Client: The target is an RNA-binding protein from Bacteroidota, possibly a single domain of it: MDNRGNNQTTLKEALKAMLEHYKLKGKLNQSRIRHQWEEMMGPSIANYTRDIKLYQGKLFIIIDSAPLRQELSYGKEKIKRLLNEQLGEEAIQEVIIR

The starting binder is a nanobody, numbered sequentially along its chain: QVQLQESGGGLVQAGGSLRLSCAASGSISRIYSMGWYRQAPGKEREFVAGINVLGGTNYADSVKGRFTISRDNAKNTVYLQMNSLKPEDTAVYYCAVGRGYQTYEGLRSPESYDYWGQGTQVTVSS

Here is the predicted structure of the unmutated complex.
Amino acid sequence: MDNRGNNQTTLKEALKAMLEHYKLKGKLNQSRIRHQWEEMMGPSIANYTRDIKLYQGKLFIIIDSAPLRQELSYGKEKIKRLLNEQLGEEAIQEVIIR
Amino acid sequence: QVQLQESGGGLVQAGGSLRLSCAASGSISRIYSMGWYRQAPGKEREFVAGINVLGGTNYADSVKGRFTISRDNAKNTVYLQMNSLKPEDTAVYYCAVGRGYQTYEGLRSPESYDYWGQGTQVTVSS
């Protein structure tokens, strides 16, 4: 019986499970960020938010209002800190408001 | 569900200073905006200063450069430092709290605030 083949299969399964975990964690964090954004900003401001995406530590917040977009851009660092505090981890490295 | 308690009012001579405090308790969320309004006898209630969730502030033109709003989120408390006081600043000062982010323009609108304090009297003698 080839123990090397069994070990390679187990390692492949562990790597696949780890990749699936990070993929699911990323989706969970994005969902939690959307909820916290709505809570922090209230329904009126949330209605101008077209989309929120978290990709490789970058949080993209798409805002359908040029004046609101400009105002929020001055608070990007505070937004980052508040959202990371809510998550309990540093999932966000940069906030990009578009 | 939210109780607001103002303090720090009193009698002061023109040119003097006072610091108002407003502590929020009850079912308060850390995600809120806070403001100060005032009402002199025979006048309508008017906006004084506001501070939003992100620390952005707005001031009435009549108090710019003399008054400073600040907040302590750990104590759920907002402050109004009032310097160079004038007799025209005499009024009952009201603390207000609103849920969520308020834009600079939103801070000035009384409709942005859900809870109001009982008020504290500030009297500035000439």
């Amino acid at each position: 019986m080839d123990n090397r083949g069994n070990n390679q299969t187990t390692l492949k399964e562990a790597l696949k499970a780890m990749l699936e975990h990070y993929k699911l964690k990323g989706k969970l964090n994005q969902s939690r960020i959307r909820h916290q954004w709505e809570e922090m900003m209230g329904p009126s401001i949330a209605n101008y938010t077209r989309d929120i995406k978290l990709y490789q530590g970058k949080l993209f917040i798409i805002i359908d209002s040029a004046p609101l977009r400009q105002e929020l851009s001055y608070g990007k660092e505070k937004i980052k800190r508040l959202l990371n505090e809510q998550l309990g981890e540093e999932a966000i490295q940069e906030v990009i408001i578009r | 569900q939210v109780q607001l308690q103002e303090s720090g009012g009193g009698l002061v001579q023109a040119g003097g200073s006072l610091r108002l405090s407003c502590a929020a308790s009850g079912s308060i969320s850390r995600i809120y905006s806070m403001g100060w309004y005032r009402q002199a006898p025979g006048k309508e209630r008017e906006f004084v200063a506001g501070i939003n969730v992100l620390g952005g502030t707005n001031y009435a033109d009549s108090v710019k450069g003399r008054f400073t709003i600040s907040r302590d989120n750990a104590k759920n408390t907002v402050y109004l430092q009032m310097n160079s006081l004038k007799p025209e600043d005499t009024a009952v000062y009201y603390c207000a709290v609103g849920r969520g982010y308020q834009t600079y323009e939103g801070l000035r609108s009384p409709e942005s605030y859900d809870y109001w304090g009982q008020g504290t009297q500030v009297t500035v003698s000439s």

Where do they meet?

Consultant: On a mostly helical target surface, where nonpolar M40, M41, I45, L72, I79 and L82 lie among charged E39, E71 and K78. The binder approaches with all three CDR loops. Every structure and outcome here is computed, with no experiment behind it.

Client: For the first step, do the binder swaps R30→M, Y101→L and T103→P disrupt association?

Consultant: Yes, severely, in the prediction, and no reliable pose emerges. At the start, binder R30 hydrogen-bonds to target Q86 and T103 rests against target E71. Binder Y101 lies on target M41, I45 and L72, hydrogen-bonding to E71 and the M40 backbone. Leucine lacks its ring and hydroxyl, but any of these swaps could be responsible.

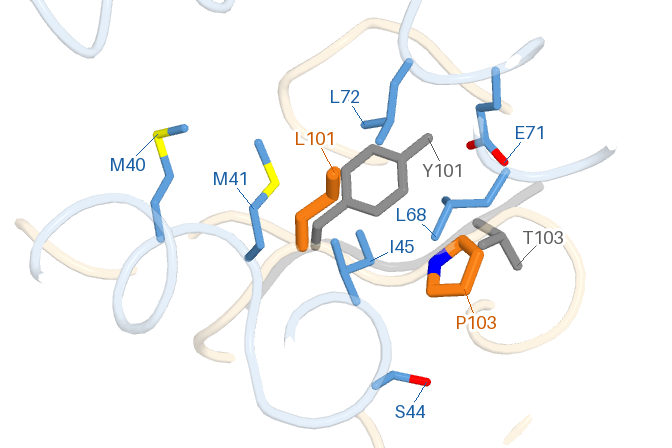
Binder Y101→L and T103→P near target M41, I45 and E71, with old side chains gray, new ones orange and target residues blue. In every panel, a dashed line is a polar contact in that particular model; the text counts only contacts that most of the models share.

Client: How would binding shift with R30→S, I31→G and Q102→K?

Consultant: It would probably strengthen, and this becomes the baseline, the design later swaps build on. The contacts don't explain it: binder S30 gives up the bond to target Q86, G31 only grazes target E39 and M40 where isoleucine packed, and K102 skims target E71 as glutamine did.

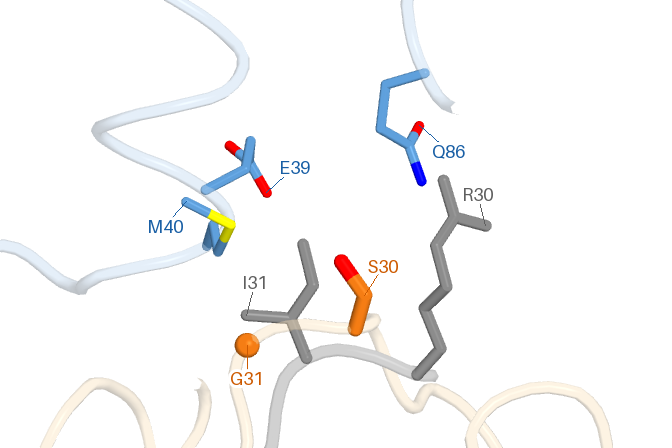
Binder R30→S and I31→G beside target E39, M40 and Q86.

Client: Should V53→I, T103→D and Y104→G keep, gain or lose binding?

Consultant: They are likely to lose a great deal, with no trustworthy pose. In the baseline, binder V53 touches target M40, while T103 and the Y104 backbone engage target E71. Aspartate might repel that glutamate and glycine might loosen the loop, though neither is tested alone.

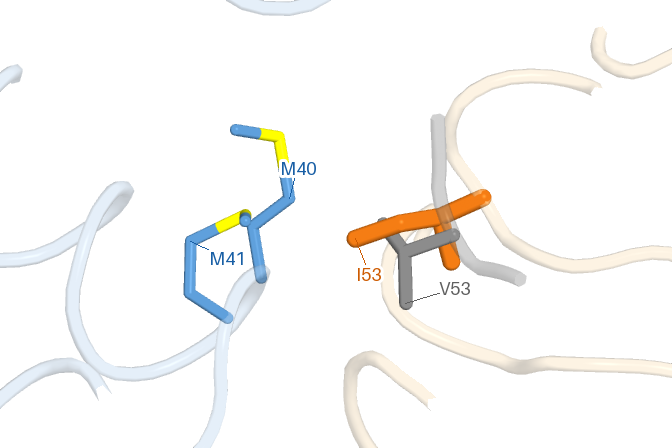
Binder V53→I near target M40 and M41.

Client: If I introduce G31→Y, what happens?

Consultant: Predicted binding increases, giving a new baseline. Where glycine hardly reached, this CDR1 tyrosine covers target E39, M40 and L82 and hydrogen-bonds to Q36. Its ring and hydroxyl seem to suit a nonpolar patch with a polar rim. Binder R99 also gains a salt bridge to target E39, and binder Y101 moves its backbone bond from target M41 to M40.

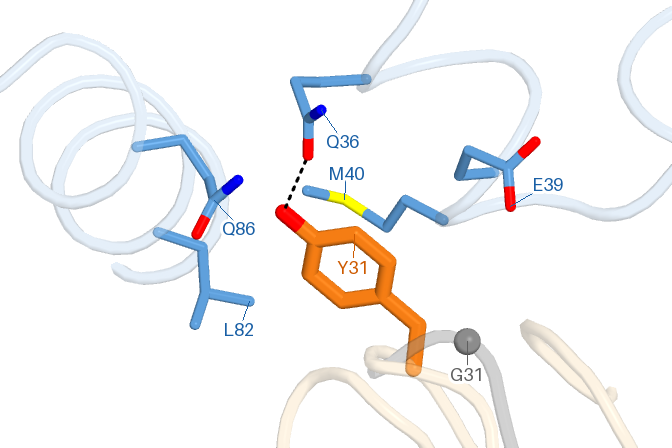
Binder G31→Y among target Q36, E39, M40 and L82.

Client: What do Y31→L, N52→S, R99→Q and K102→R do to the strength of the complex?

Consultant: They weaken it greatly in the model, leaving the pose uncertain. Binder N52 and K102 only brush target E71, so the likelier costs are the Y31 hydroxyl that reached target Q36 and the R99 charge that paired with target E39.

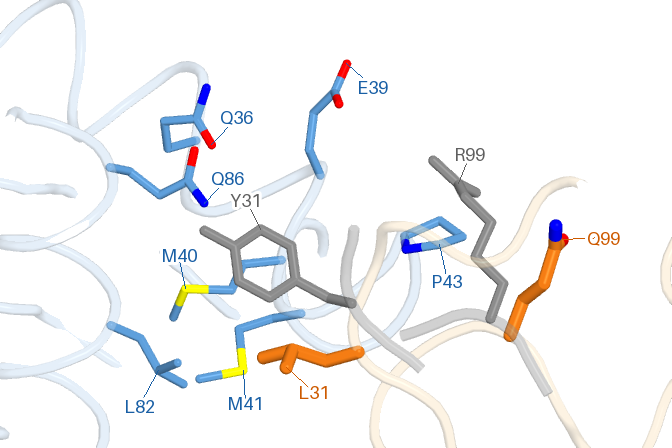
Binder Y31→L and R99→Q near target Q36, E39 and M40.

Client: Does S30→R disrupt association?

Consultant: No, predicted association is essentially unaffected, and the baseline stands. Serine had no lasting contact, whereas arginine packs against target Q86 and hydrogen-bonds to it. However, binder R99 loses its salt bridge to target E39, which may cancel the benefit.

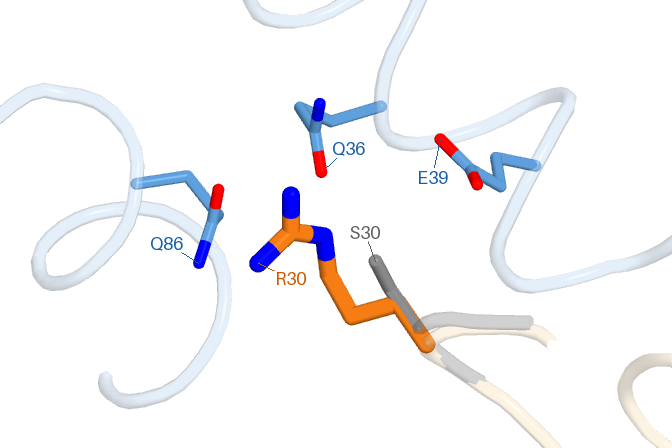
Binder S30→R near target E39 and Q86.

Client: How would binding shift with Y31→Q?

Consultant: It would likely weaken. Glutamine just skims target E39 and M40, losing tyrosine's contacts with Q36 and L82, and the backbone bond of binder Y101 slips back to target M41. Polarity alone apparently cannot replace the ring.

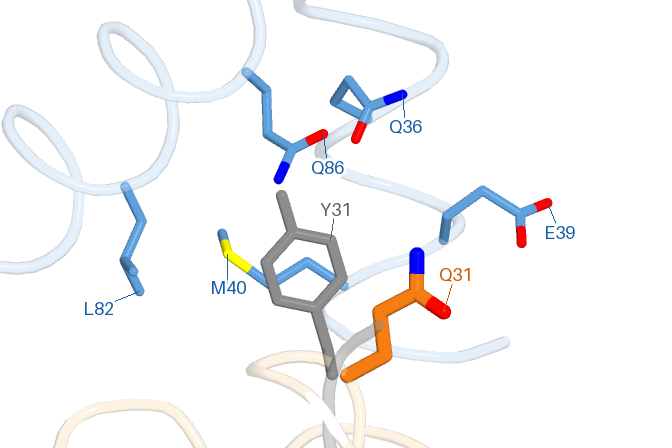
Binder Y31→Q beside target Q36, E39, M40 and L82.

Client: Is a variant with L54→F, G100→K, Y101→K and T103→P expected to keep, gain or lose binding?

Consultant: It is likely to lose heavily, and it finds no dependable pose. Binder G100 and T103 have only light contacts, but L54 nestles against target K78 and I79, where a ring may not fit. Lysine at binder 101 would bring charge to a nonpolar patch. The causes can't be separated.

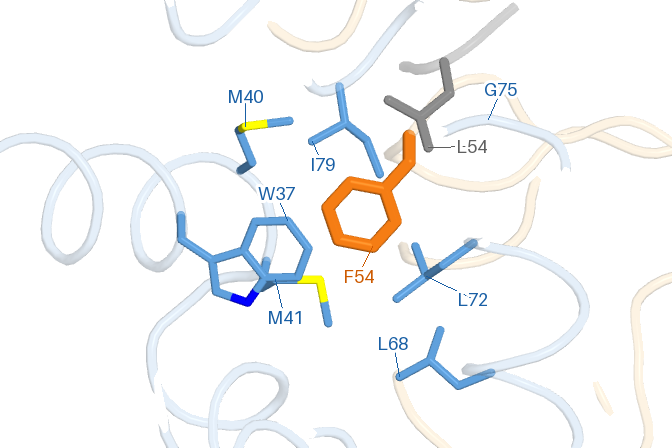
Binder L54→F near target L72, G75 and I79.

Client: Suppose I introduce V53→Y. What happens?

Consultant: Predicted binding decreases sharply. Valine lightly touches target M40, K78 and L82. Tyrosine packs against M40 and L82 and bonds to the M40 backbone, while binder Y31 adds packing on target Q36. These richer contacts don't account for the loss; perhaps the ring crowds this CDR2 position.

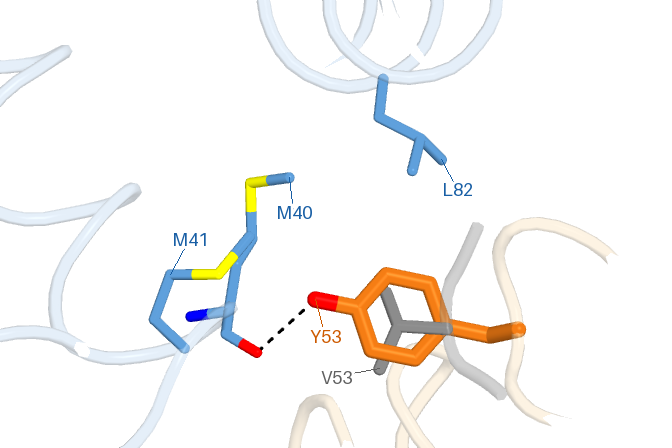
Binder V53→Y beside target M40, M41 and L82.

Client: What do L54→D, R99→H, G100→F and Y104→K do to the complex?

Consultant: They are predicted to weaken it badly, with no credible pose. Binder 54 trades its nonpolar contact with target K78 and I79 for a charge, and histidine is a poor substitute for binder R99 opposite target E39. Any effect at binder 100 or 104 is hidden.

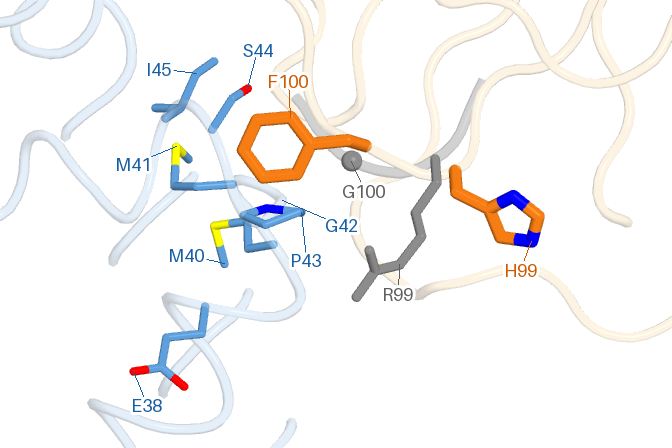
Binder G100→F and R99→H, laid onto the baseline pose, near target M41, G42 and P43.

Client: Do Y31→Q, R99→V, Y101→H and K102→Y disrupt association?

Consultant: Yes, drastically in the model, and the binder cannot be placed with confidence. Y31→Q already costs predicted binding alone. Here the charge facing target E39 also goes, and a smaller, more polar ring replaces the tyrosine over target M41, I45 and L72.

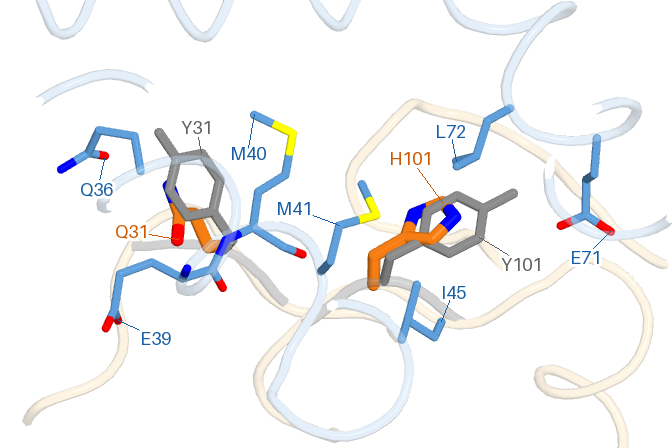
Binder Y101→H and Y31→Q, laid onto the baseline pose, near target Q36, M40, I45 and E71.

Client: How would binding shift with S30→R, G100→Y and Y104→R?

Consultant: It would probably not shift, so the baseline holds. Binder R30 pairs with target E85, Y100 spreads over target E39, M41, G42 and P43, and R104 adds a salt bridge to its backbone bond with target E71. But binder Y31 lets go of target Q36, E39 and M40, possibly offsetting the gains.

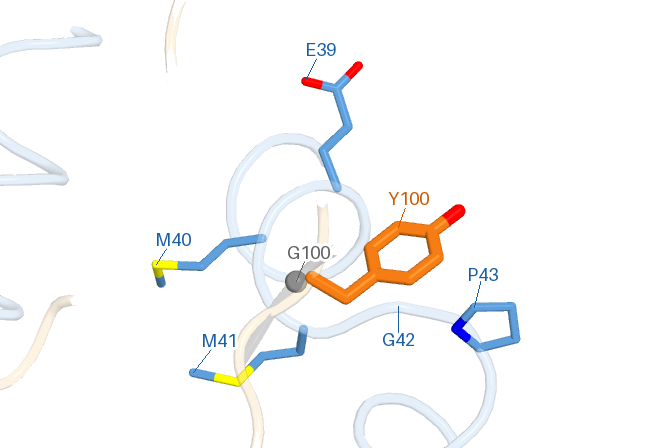
Binder G100→Y beside target E39, M41, G42 and P43.

Client: Would G100→Y, Y104→R and G106→A keep, gain or lose binding?

Consultant: They are likely to keep it, leaving the baseline as it is. Binder Y100 covers target M41, G42 and P43, R104 pairs with target E71, and position 106 stays out of steady contact. Binder Y31 sheds the same contacts as before, suggesting a similar trade.

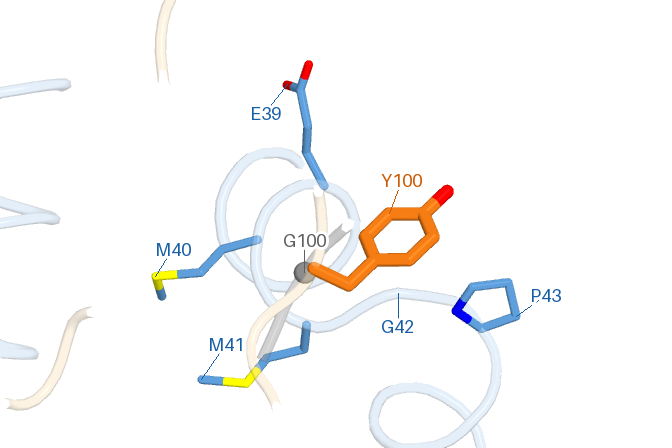
Binder G100→Y near target M41, G42 and P43.

Client: If I introduce V53→M, Y101→V and Y104→R, what happens?

Consultant: Predicted binding decreases steeply. Binder M53 packs against target M40 and L82, and R104 pairs with target E71. Yet binder V101, though still on target M41 and I45, misses L72 and E71, and binder Y31 loses its bond to target Q36. Since R104 appears in tolerated variants, I suspect the other swaps.

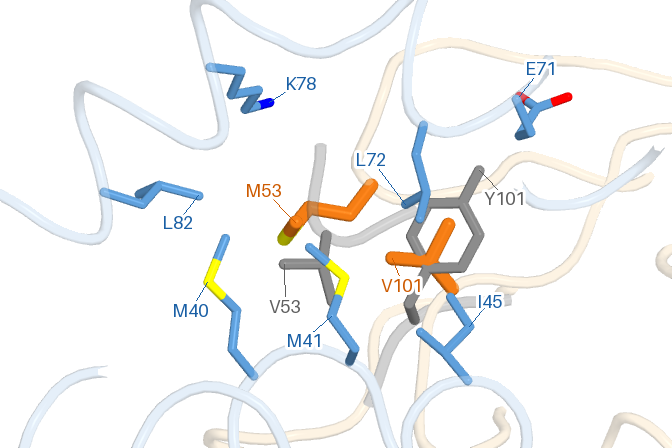
Binder Y101→V and V53→M among target M40, I45, L72 and L82.

Client: What does L54→D alone do to the strength of the complex?

Consultant: It weakens it greatly in the prediction, and no convincing pose remains. Leucine lies against target K78 and I79. Aspartate might seem a partner for that lysine, but this spot probably needs nonpolar packing, and burying a charge is costly.

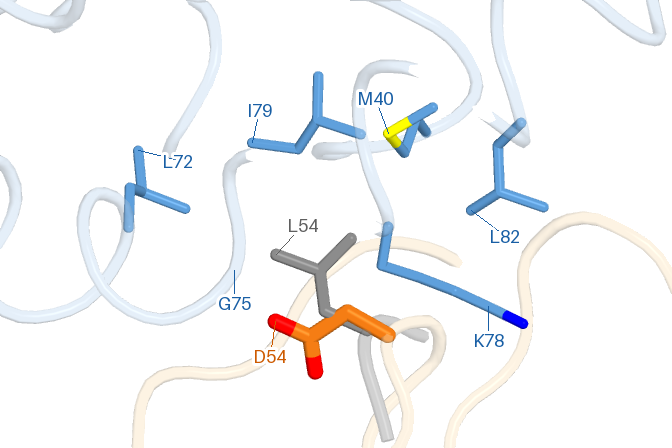
Binder L54→D, laid onto the baseline pose, near target G75, K78 and I79.

Client: Do Y31→M, R99→L, Y101→F and T103→G disrupt association?

Consultant: Yes, the predicted loss is large and the pose unresolved. The swaps remove the binder groups that bond to target Q36, E39 and the E71 side chain. Nonpolar bulk may not be enough, though no single swap can be blamed.

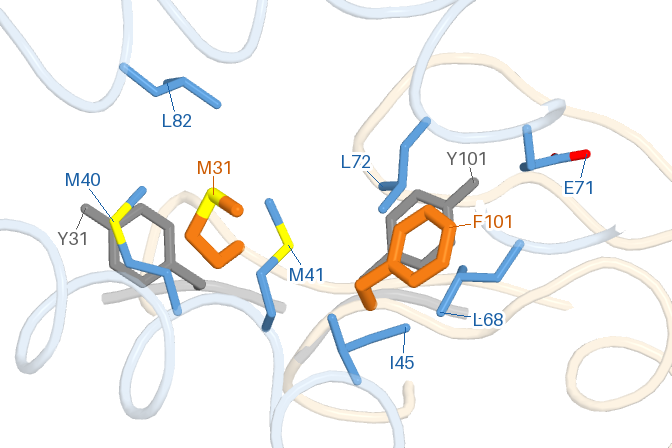
Binder Y101→F and Y31→M near target M40, I45, E71 and L82.

Client: How would binding shift with S30→R, G55→D, G100→Y and Y104→L?

Consultant: It would probably strengthen, making this the baseline. Binder R30 bonds to target Q86, and D55 forms a salt bridge with target K78 where glycine had no steady contact. Binder Y100 covers target E39, M41, G42 and P43, while L104 keeps the backbone bond to target E71 and packs against it. This time binder Y31 keeps its contacts. The credit belongs to the combination.

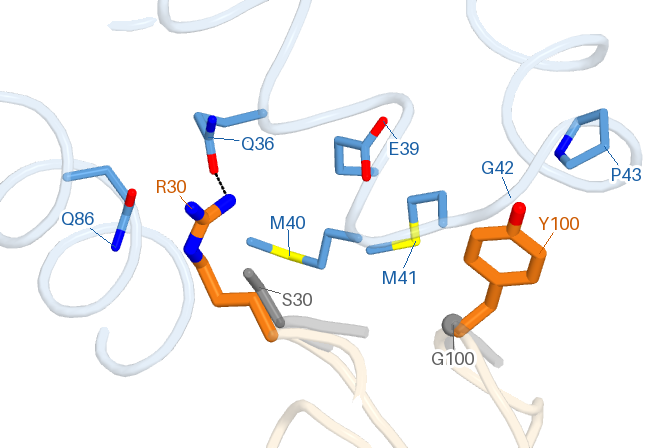
Binder G100→Y and S30→R near target E39, G42, P43 and Q86.

Client: Should Y31→F, N52→G, K102→D and T103→V keep, gain or lose binding?

Consultant: They are likely to lose much of it, with no reliable pose. Phenylalanine lacks the hydroxyl that bonds to target Q36. The other binder positions only graze target E71 or its surroundings, though D102 might repel it. Neither explanation is isolated.

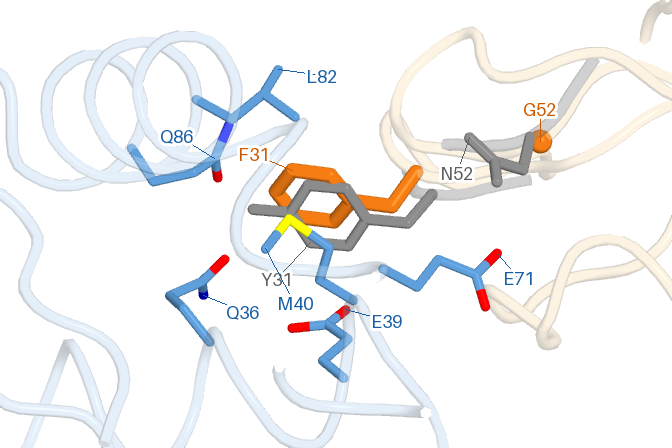
Binder Y31→F and N52→G near target Q36, M40 and E71.

Client: Which design comes out best?

Consultant: The current baseline, carrying I31→Y, G55→D, G100→Y, Q102→K and Y104→L relative to the start. Its predicted binding is far better, and its modelled interface is confident: QVQLQESGGGLVQAGGSLRLSCAASGSISRYYSMGWYRQAPGKEREFVAGINVLDGTNYADSVKGRFTISRDNAKNTVYLQMNSLKPEDTAVYYCAVGRYYKTLEGLRSPESYDYWGQGTQVTVSS

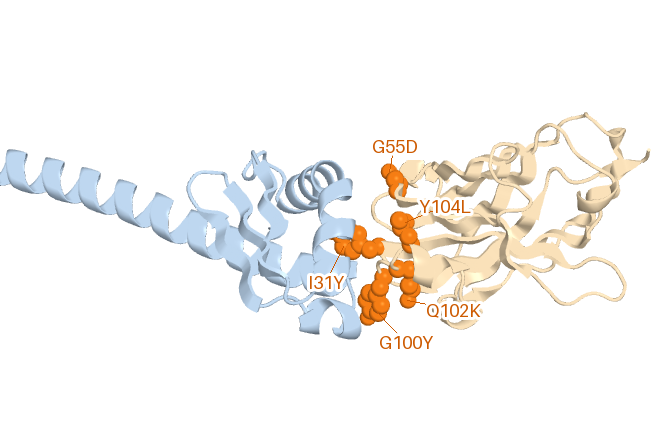
The final complex, with the target pale blue, the binder pale orange and side chains that differ from the start as orange spheres.

Client: What does this target want from a binder?

Consultant: The predictions favor tyrosines that combine packing with hydrogen bonding: binder Y31 over target M40 and L82, reaching Q36, and binder Y101 over target M41, I45 and L72, reaching E71. Support for Y101 is less direct, as it is never swapped alone. They also favor compact valine at binder 53 and nonpolar leucine at 54, against target K78 and I79.

Around that core, the best model pairs binder R99 with target E39, D55 with target K78 and R30 with target Q86. Binder Y100 lies over target G42 and P43, and the L104 backbone bonds to target E71.

The predictions argue against glutamine at binder 31, tyrosine at 53, aspartate at 54, and combinations that replace R99 or Y101. Extra contacts seem to bring little when they cost existing ones.